A tryptophan near the start of the target's chain is the landmark of this site, which runs from that residue's helix across loops bearing both hydrophobic and charged side chains. The target is a sigma-70-like protein from Paraburkholderia sp. BL6665CI2N2, and the design is a three-helix minibinder of 73 residues. All structures here are computed, and every verdict on binding is a prediction from a modelled interface, not a measurement.

Target sequence: MHSSRLLAWETALALPAGDLVAPDSEEPAVPTPRRQRVTIAADTVTDAIWKVATCLATRGRNLVFPDQPIDVAAQRDANLFARRYGVDGEEGTTLTALGTPLGITRERMRQIVQKSIERSAQFEFDIPVLDALDLACASCLPCPVSVLNNHTRTLLGELLIFEHACLFAGDLLGRRIARMSESVMRPGSLRIDSWACAPDDDDIAEVEDVKGV

Starting binder, the first working design: SKSPAERRSELIDEALEYLKEVLEEMKAAGGDPDKDALAIIFRRMVVLGEAVKGNPEQTKALEEVFDLYIELV

Co-folded model of the target and the binder:
């Protein structure tokens, strides 16, 4: 039964309105979402990947009990997710290399990560550093992907490559930060750089023509 | 009379009991759980997680509430 003091605990606890990750200047929440909005406060996409990985592996327990140690199995799952999206850098990890020490195939690794992505249905992630990445990209697209890696290095973090940040945004949020194309005009052509353009379909064909061999 | 700390602790206990009752009612009702209600409950669990720090009994009660929540999502 309703306690006459139920509304009083919200006032006495000084409950903040807004998202669960305690953003600095959240507007009051509109009570319409089917999922809990979670703002991932991170300075780099690398840090955002780690925070999302932990949230998915613990099914949000880490947000409710931030001072409790994370279960060993959940920590392993979070490490797997984060490394799948390249927090160790391109030269450090492939799906095969990641899976071999665990005795699992590349395809099995993909399935495990996909299951973690499916857990994201519990949440509505808001990742401001991806918005910053979008803005930074827009200032120089279309361009070679190596240019984007250099231009956005501070936002990506030390090791993460731009391609993996795009994969993460796509898989988690359905966001397309940039469209990346590789020229395959001639088999055996030396490809020095992949090209990127804005996610408008009309821009892709023009960028590919300029790229050449 | 009760100290301010004792009154705050009682409010926390009332909130924990309320969330447990709501989740138990949602579980007993069956069918698809109300997603908007679950999102609100999760938000309140995060706030209560801070409020119960340092109190093992209230922390355990919140863990039980979280476990009920997970059964529904």
């Amino acid at each position: 039964m309703h306690s006459s003091r139920l509304l009083a605990w919200e006032t006495a606890l000084a409950l903040p309105a807004g998202d669960l990750v305690a953003p600095d200047s959240e507007e009051p929440a509109v009570p319409t979402p089917r999922r809990q909005r979670v703002t991932i406060a991170a300075d780099t996409v690398t840090d955002a990947i780690w925070k999302v990985a932990t949230c998915l592996a613990t099914r949000g327990r880490n947000l409710v009990f931030p001072d409790q140690p994370i279960d060993v199995a959940a920590q392993r799952d979070a490490n797997l997710f984060a490394r799948r999206y390249g927090v160790d850098g391109e030269e450090g990890t492939t799906l095969t290399a990641l899976g071999t020490p665990l005795g699992i195939t590349r395809e099995r690794m993909r399935q495990i990560v996909q299951k973690s992505i499916e857990r994201s249905a519990q949440f509505e992630f808001d990742i401001p550093v991806l918005d910053a990445l979008d803005l930074a990209c827009a200032s120089c697209l279309p361009c070679p992907v190596s240019v984007l890696n250099n231009h956005t290095r501070t936002l990506l973090g030390e090791l993460l490559i731009f391609e993996h940040a795009c994969l993460f945004a796509g898989d988690l949020l359905g966001r397309r930060i940039a469209r990346m194309s590789e020229s395959v005009m001639r088999p055996g052509s030396l490809r020095i750089d992949s090209w990127a353009c804005a996610p408008d379909d009309d821009d892709i064909a023009e960028v590919e023509d300029v790229k050449g061999v | 009379s009760k100290s301010p700390a004792e009154r705050r602790s009682e409010l926390i206990d009332e909130a924990l009991e309320y969330l447990k009752e709501v989740l138990e009612e949602m579980k007993a009702a069956g069918g698809d759980p109300d997603k908007d209600a679950l999102a609100i409950i999760f938000r309140r669990m995060v706030v209560l997680g801070e409020a119960v720090k340092g109190n093992p009994e209230q922390t355990k009660a919140l863990e039980e509430v979280f476990d009920l929540y997970i059964e529904l999502v």

## Round 1: Arg44

Applied to this binder, serine in place of Arg44 is predicted to be neutral for binding. On helix 2, the arginine rests against target Trp9 and forms a salt bridge with target Glu10, which serine only grazes. The pose shifts: binder Val47 leaves target Leu15, while binder Arg8 reaches that residue's backbone and target Ala17 and Leu20, perhaps offsetting the loss. Arg44 stays.

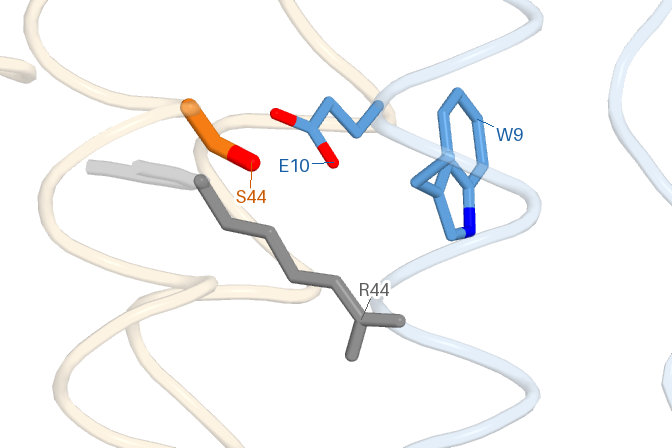
Serine (orange) in place of Arg44 (gray), with target Trp9 and Glu10 in blue. Dashes in these pictures mark polar contacts in a single prediction; the description keeps to bonds found in a majority of the models.

## Round 2: Leu11

All told, the variant with isoleucine in place of Leu11 is expected to bind much as before. This helix 1 position keeps target Trp9 and trades target Ala8 for Ala12, apparently an even exchange of small hydrophobic surfaces. Leucine is retained.

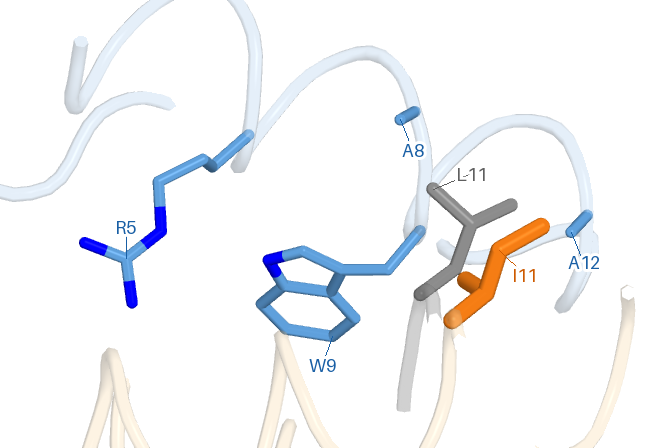
Isoleucine in place of Leu11, beside target Arg5, Ala8, Trp9 and Ala12.

## Round 3: Met45

With arginine in place of Met45, predicted binding is far weaker than for the working design. Methionine reaches from helix 2 to target Val64, whereas the variant cannot be placed reliably on the target. A likely cause is the cost of burying a charge against a nonpolar side chain. Met45 stays.

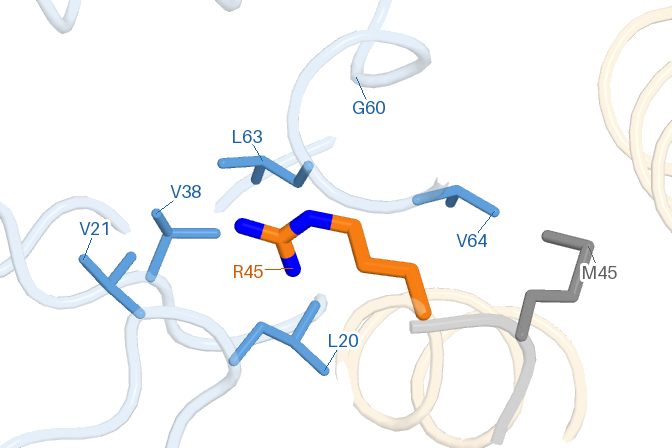
Arginine in place of Met45, overlaid on the earlier pose near target Val38, Leu63 and Val64.

## Round 4: Lys35

The model says arginine in place of Lys35 leaves the interface about as strong. The helix 2 lysine only brushes target Arg34, and arginine finds no lasting partner, so little seems at stake. Binder Arg44 picks up target Leu6, but the substitution is not kept.

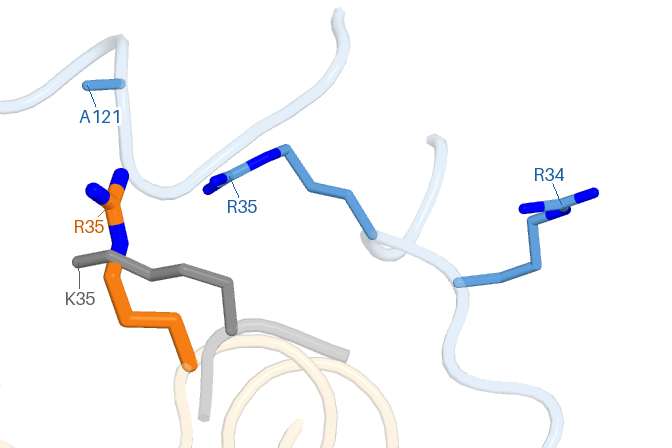
Arginine in place of Lys35, with target Arg34, Arg35 and Ala121.

## Round 5: Glu63

It would seem that leucine in place of Glu63 leaves predicted affinity where it was. Both side chains lie against target Phe65 from helix 3, but leucine cannot make glutamate's hydrogen bond to target Gln68. That bond may be worth little, or new contacts may compensate: binder Tyr18 meets target Arg5, and binder Phe42 meets target Val38. Glu63 remains.

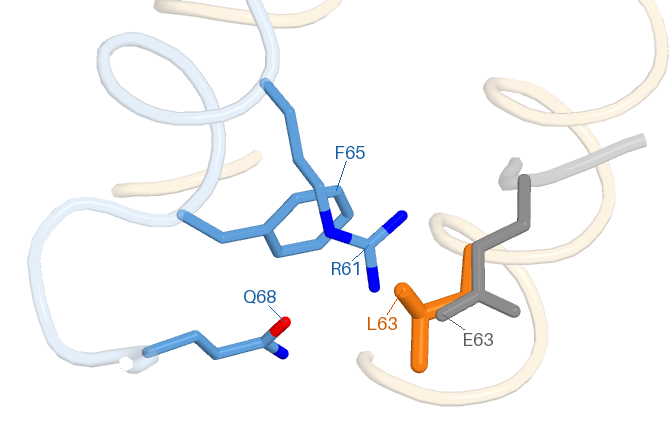
Leucine in place of Glu63, near target Arg61, Phe65 and Gln68.

## Round 6: Arg8

In this binder, glutamate in place of Arg8 is predicted to have little effect on binding. The helix 1 arginine donates a hydrogen bond to the backbone of target Ala12, while glutamate makes no persistent contact. Neither the bond nor the positive charge appears essential. The working design is unchanged.

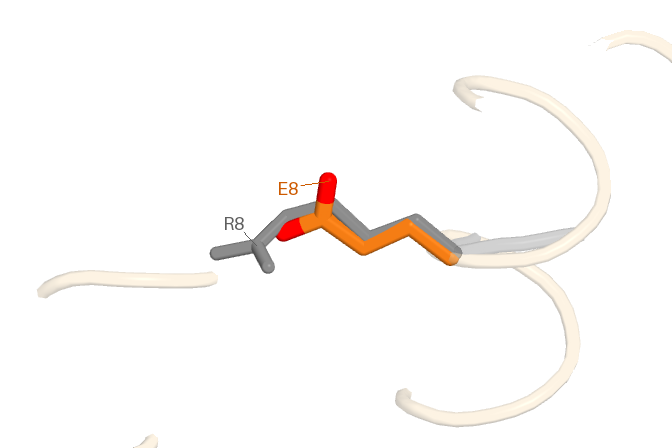
Glutamate in place of Arg8, with the old binder overlaid on the new pose and no target residue near enough to draw.

## Round 7: Lys35

Overall, the variant with glutamate in place of Lys35 is computed to bind about equally well. Although opposite in charge to target Arg34, glutamate only skims it, as lysine does, probably too loosely for charge to matter. Lysine stays.

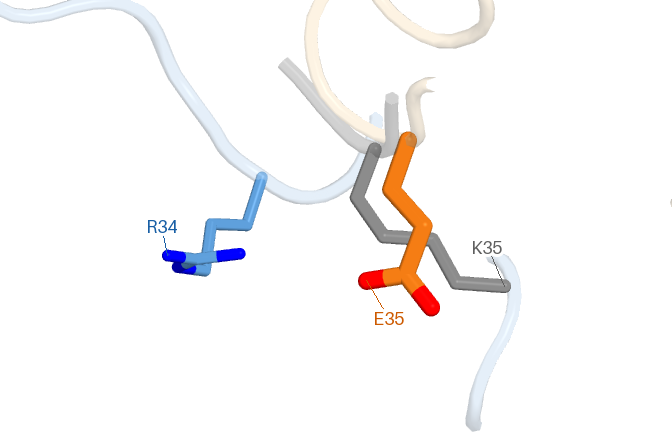
Glutamate in place of Lys35, beside target Arg34.

## Round 8: Glu21

With glutamine in place of Glu21, modelled binding is about the same as for the working design. Neither residue steadily engages the target from this spot on helix 1, which probably explains why removing the charge does so little. Glu21 is retained.

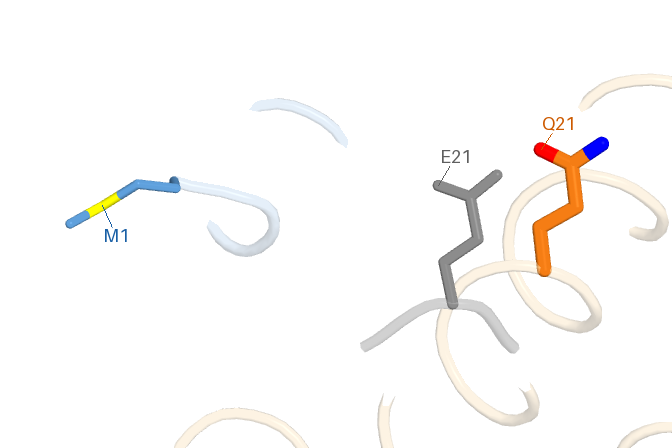
Glutamine in place of Glu21, with target Met1.

## Round 9: Phe66

According to the model, glutamine in place of Phe66 greatly weakens the interface. From helix 3, the phenylalanine ring nestles among target Gly60, Arg61, Val64 and Phe65. The variant has no dependable pose, plausibly because a flexible amide cannot replace that broad, flat surface. It is set aside.

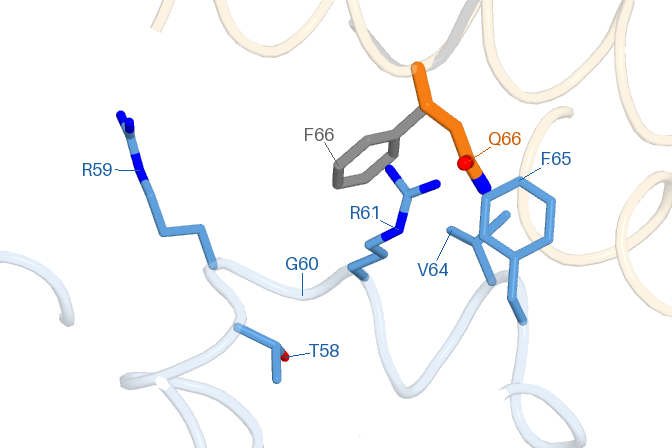
Glutamine in place of Phe66, overlaid on the earlier pose among target Gly60, Arg61, Val64 and Phe65.

## Round 10: Leu62

Aspartate in place of Leu62 appears to leave predicted affinity far lower. This helix 3 leucine covers target Val64 and Phe65, and no convincing complex emerges with aspartate. A short, charged side chain would presumably lose that packing and shed water with nothing to pair with. Leu62 stays.

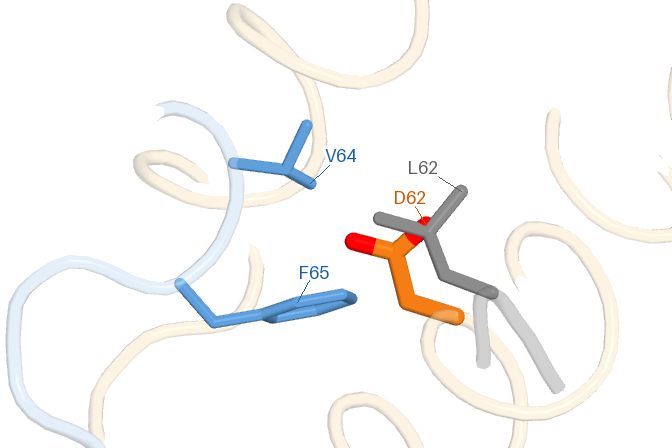
Aspartate in place of Leu62, beside target Val64 and Phe65.

## Round 11: Phe42

Applied to this binder, methionine in place of Phe42 is predicted to benefit binding. On helix 2, phenylalanine touches target Gln36, Gly60, Leu63, Val64 and Phe123, of which methionine keeps Gly60 and Phe123. Binder Val46 gains target Gln36 and binder Arg44 gains target Leu6, while binder Lys53 loses its salt bridge to target Asp67.

The contacts alone do not explain the gain, though a flexible hydrophobic chain may let the helix settle more comfortably. Met42 joins the working design.

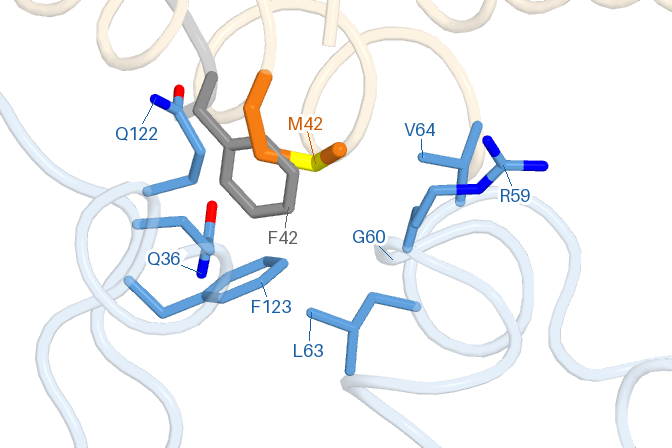
Methionine in place of Phe42, among target Gln36, Gly60, Leu63, Val64 and Phe123.

## Round 12: Phe66

All told, the variant with histidine in place of Phe66 is predicted to bind more strongly. Histidine gives up contact with target Gly60, Val64 and Phe65, but still leans on target Arg61 and adds hydrogen bonds to it and to the backbone of target Arg59. Elsewhere, the backbone of binder Lys35 bonds to target Gln122, and binder Val73 settles against target Arg59 and Gln122.

Since glutamine fares so poorly here, albeit alongside Phe42, the advantage probably lies in combining a flat ring with polar atoms. His66 is carried forward with Met42.

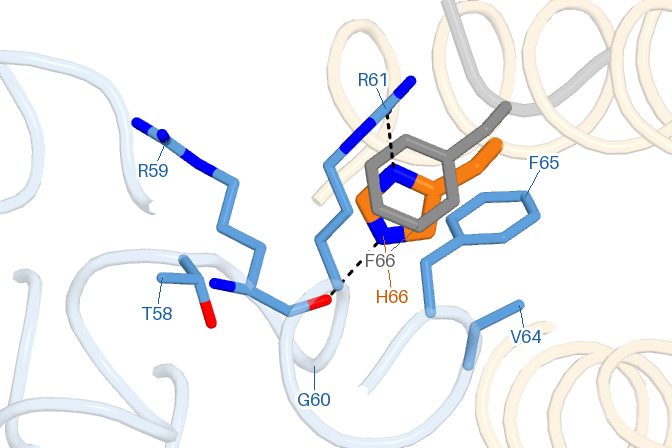
Histidine in place of Phe66, with target Arg59, Gly60, Arg61, Val64 and Phe65.

## Round 13: Leu11

With phenylalanine in place of Leu11, expected binding roughly matches the working design's. Leucine now touches only target Ala12, and the ring adds target Leu20. Binder Arg8 also reaches that leucine, and binder Glu14 and Tyr18 meet target Trp9. The extra contact brings no clear gain, again suggesting a tolerant position. Leu11 stays.

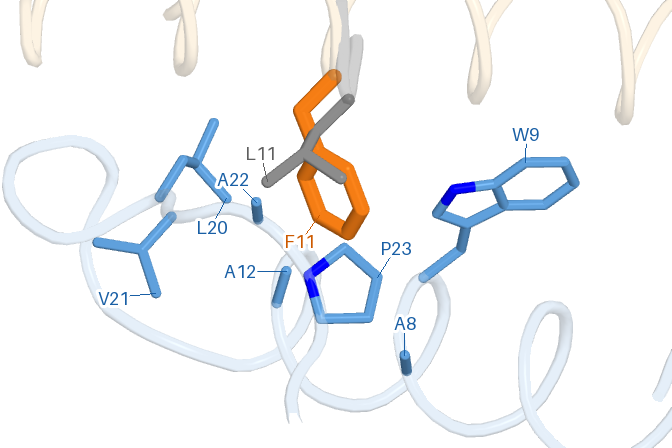
Phenylalanine in place of Leu11, near target Trp9, Ala12 and Leu20.

## Round 14: Met42

The model says glutamate in place of Met42 severely weakens the interface. Methionine lies against target Gly60 and Phe123, while the variant yields no trustworthy arrangement. As both phenylalanine and methionine are accommodated, burying a charge is the likely problem. Met42 is retained.

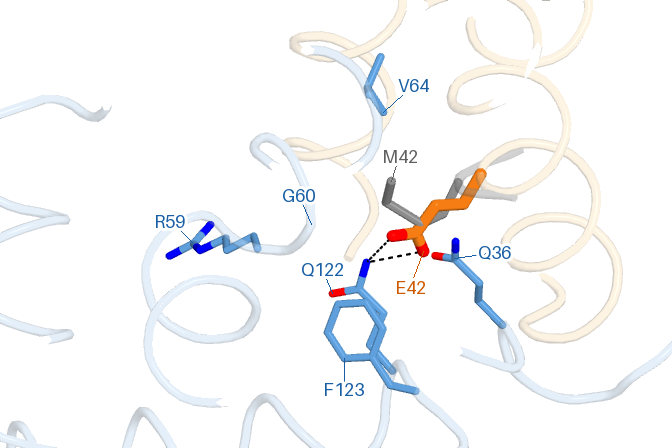
Glutamate in place of Met42, among target Gln36, Gly60, Val64 and Phe123.

## Round 15: Arg44

It would seem that isoleucine in place of Arg44 leaves computed affinity lower. The salt bridge to target Glu10 gives way to packing against target Leu6 and Glu10, and the pose shifts. Binder Leu11 gains target Leu20 and Ala22, and binder Glu14 gains target Trp9, but binder Thr59 loses target Phe65.

Serine also lacks the salt bridge yet is tolerated in the starting design, so isoleucine's branched bulk, or the changed background, may be responsible. Arg44 stays.

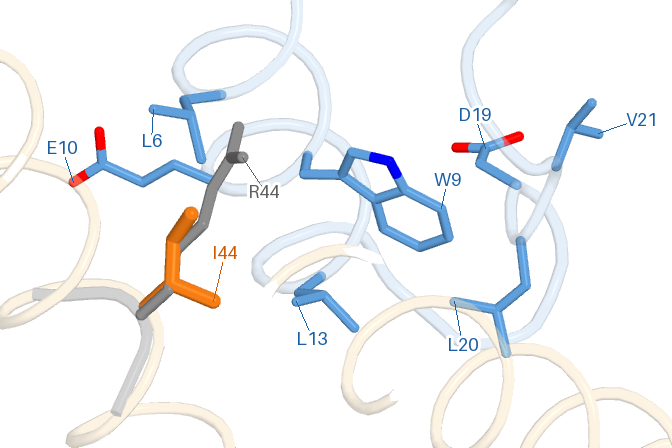
Isoleucine in place of Arg44, near target Leu6, Trp9, Glu10 and Leu13.

## The resulting design

The best design overall has methionine in place of Phe42 and histidine in place of Phe66. It is predicted to bind better than the start, with a confidently modelled interface.

Final sequence: SKSPAERRSELIDEALEYLKEVLEEMKAAGGDPDKDALAIIMRRMVVLGEAVKGNPEQTKALEEVHDLYIELV

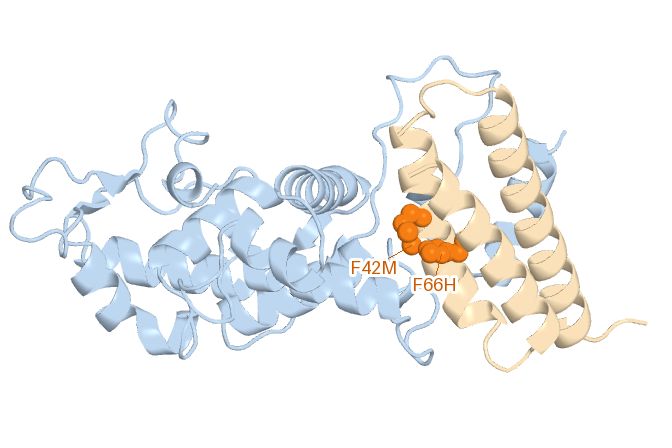
The whole final complex, with the target pale blue, the binder pale orange, and binder Met42 and His66 as orange spheres.

## What the target wants

The predictions favor a binder anchored by helices 2 and 3 on the target's stretch from Arg59 to Phe65 and on nearby Phe123. Binder positions 42, 45 and 62 call for hydrophobic side chains: methionine ahead of phenylalanine at 42, methionine at 45 and leucine at 62. Binder position 66 appears to need a ring, with histidine preferred, probably for its hydrogen bonds to target Arg59 and Arg61.

Binder positions 8, 11, 21, 35 and 63 tolerate the substitutions tried without predicted gain, even when contact with target Trp9 increases. Avoid charge at binder positions 42, 45 and 62, glutamine at 66 and, less critically, isoleucine at 44.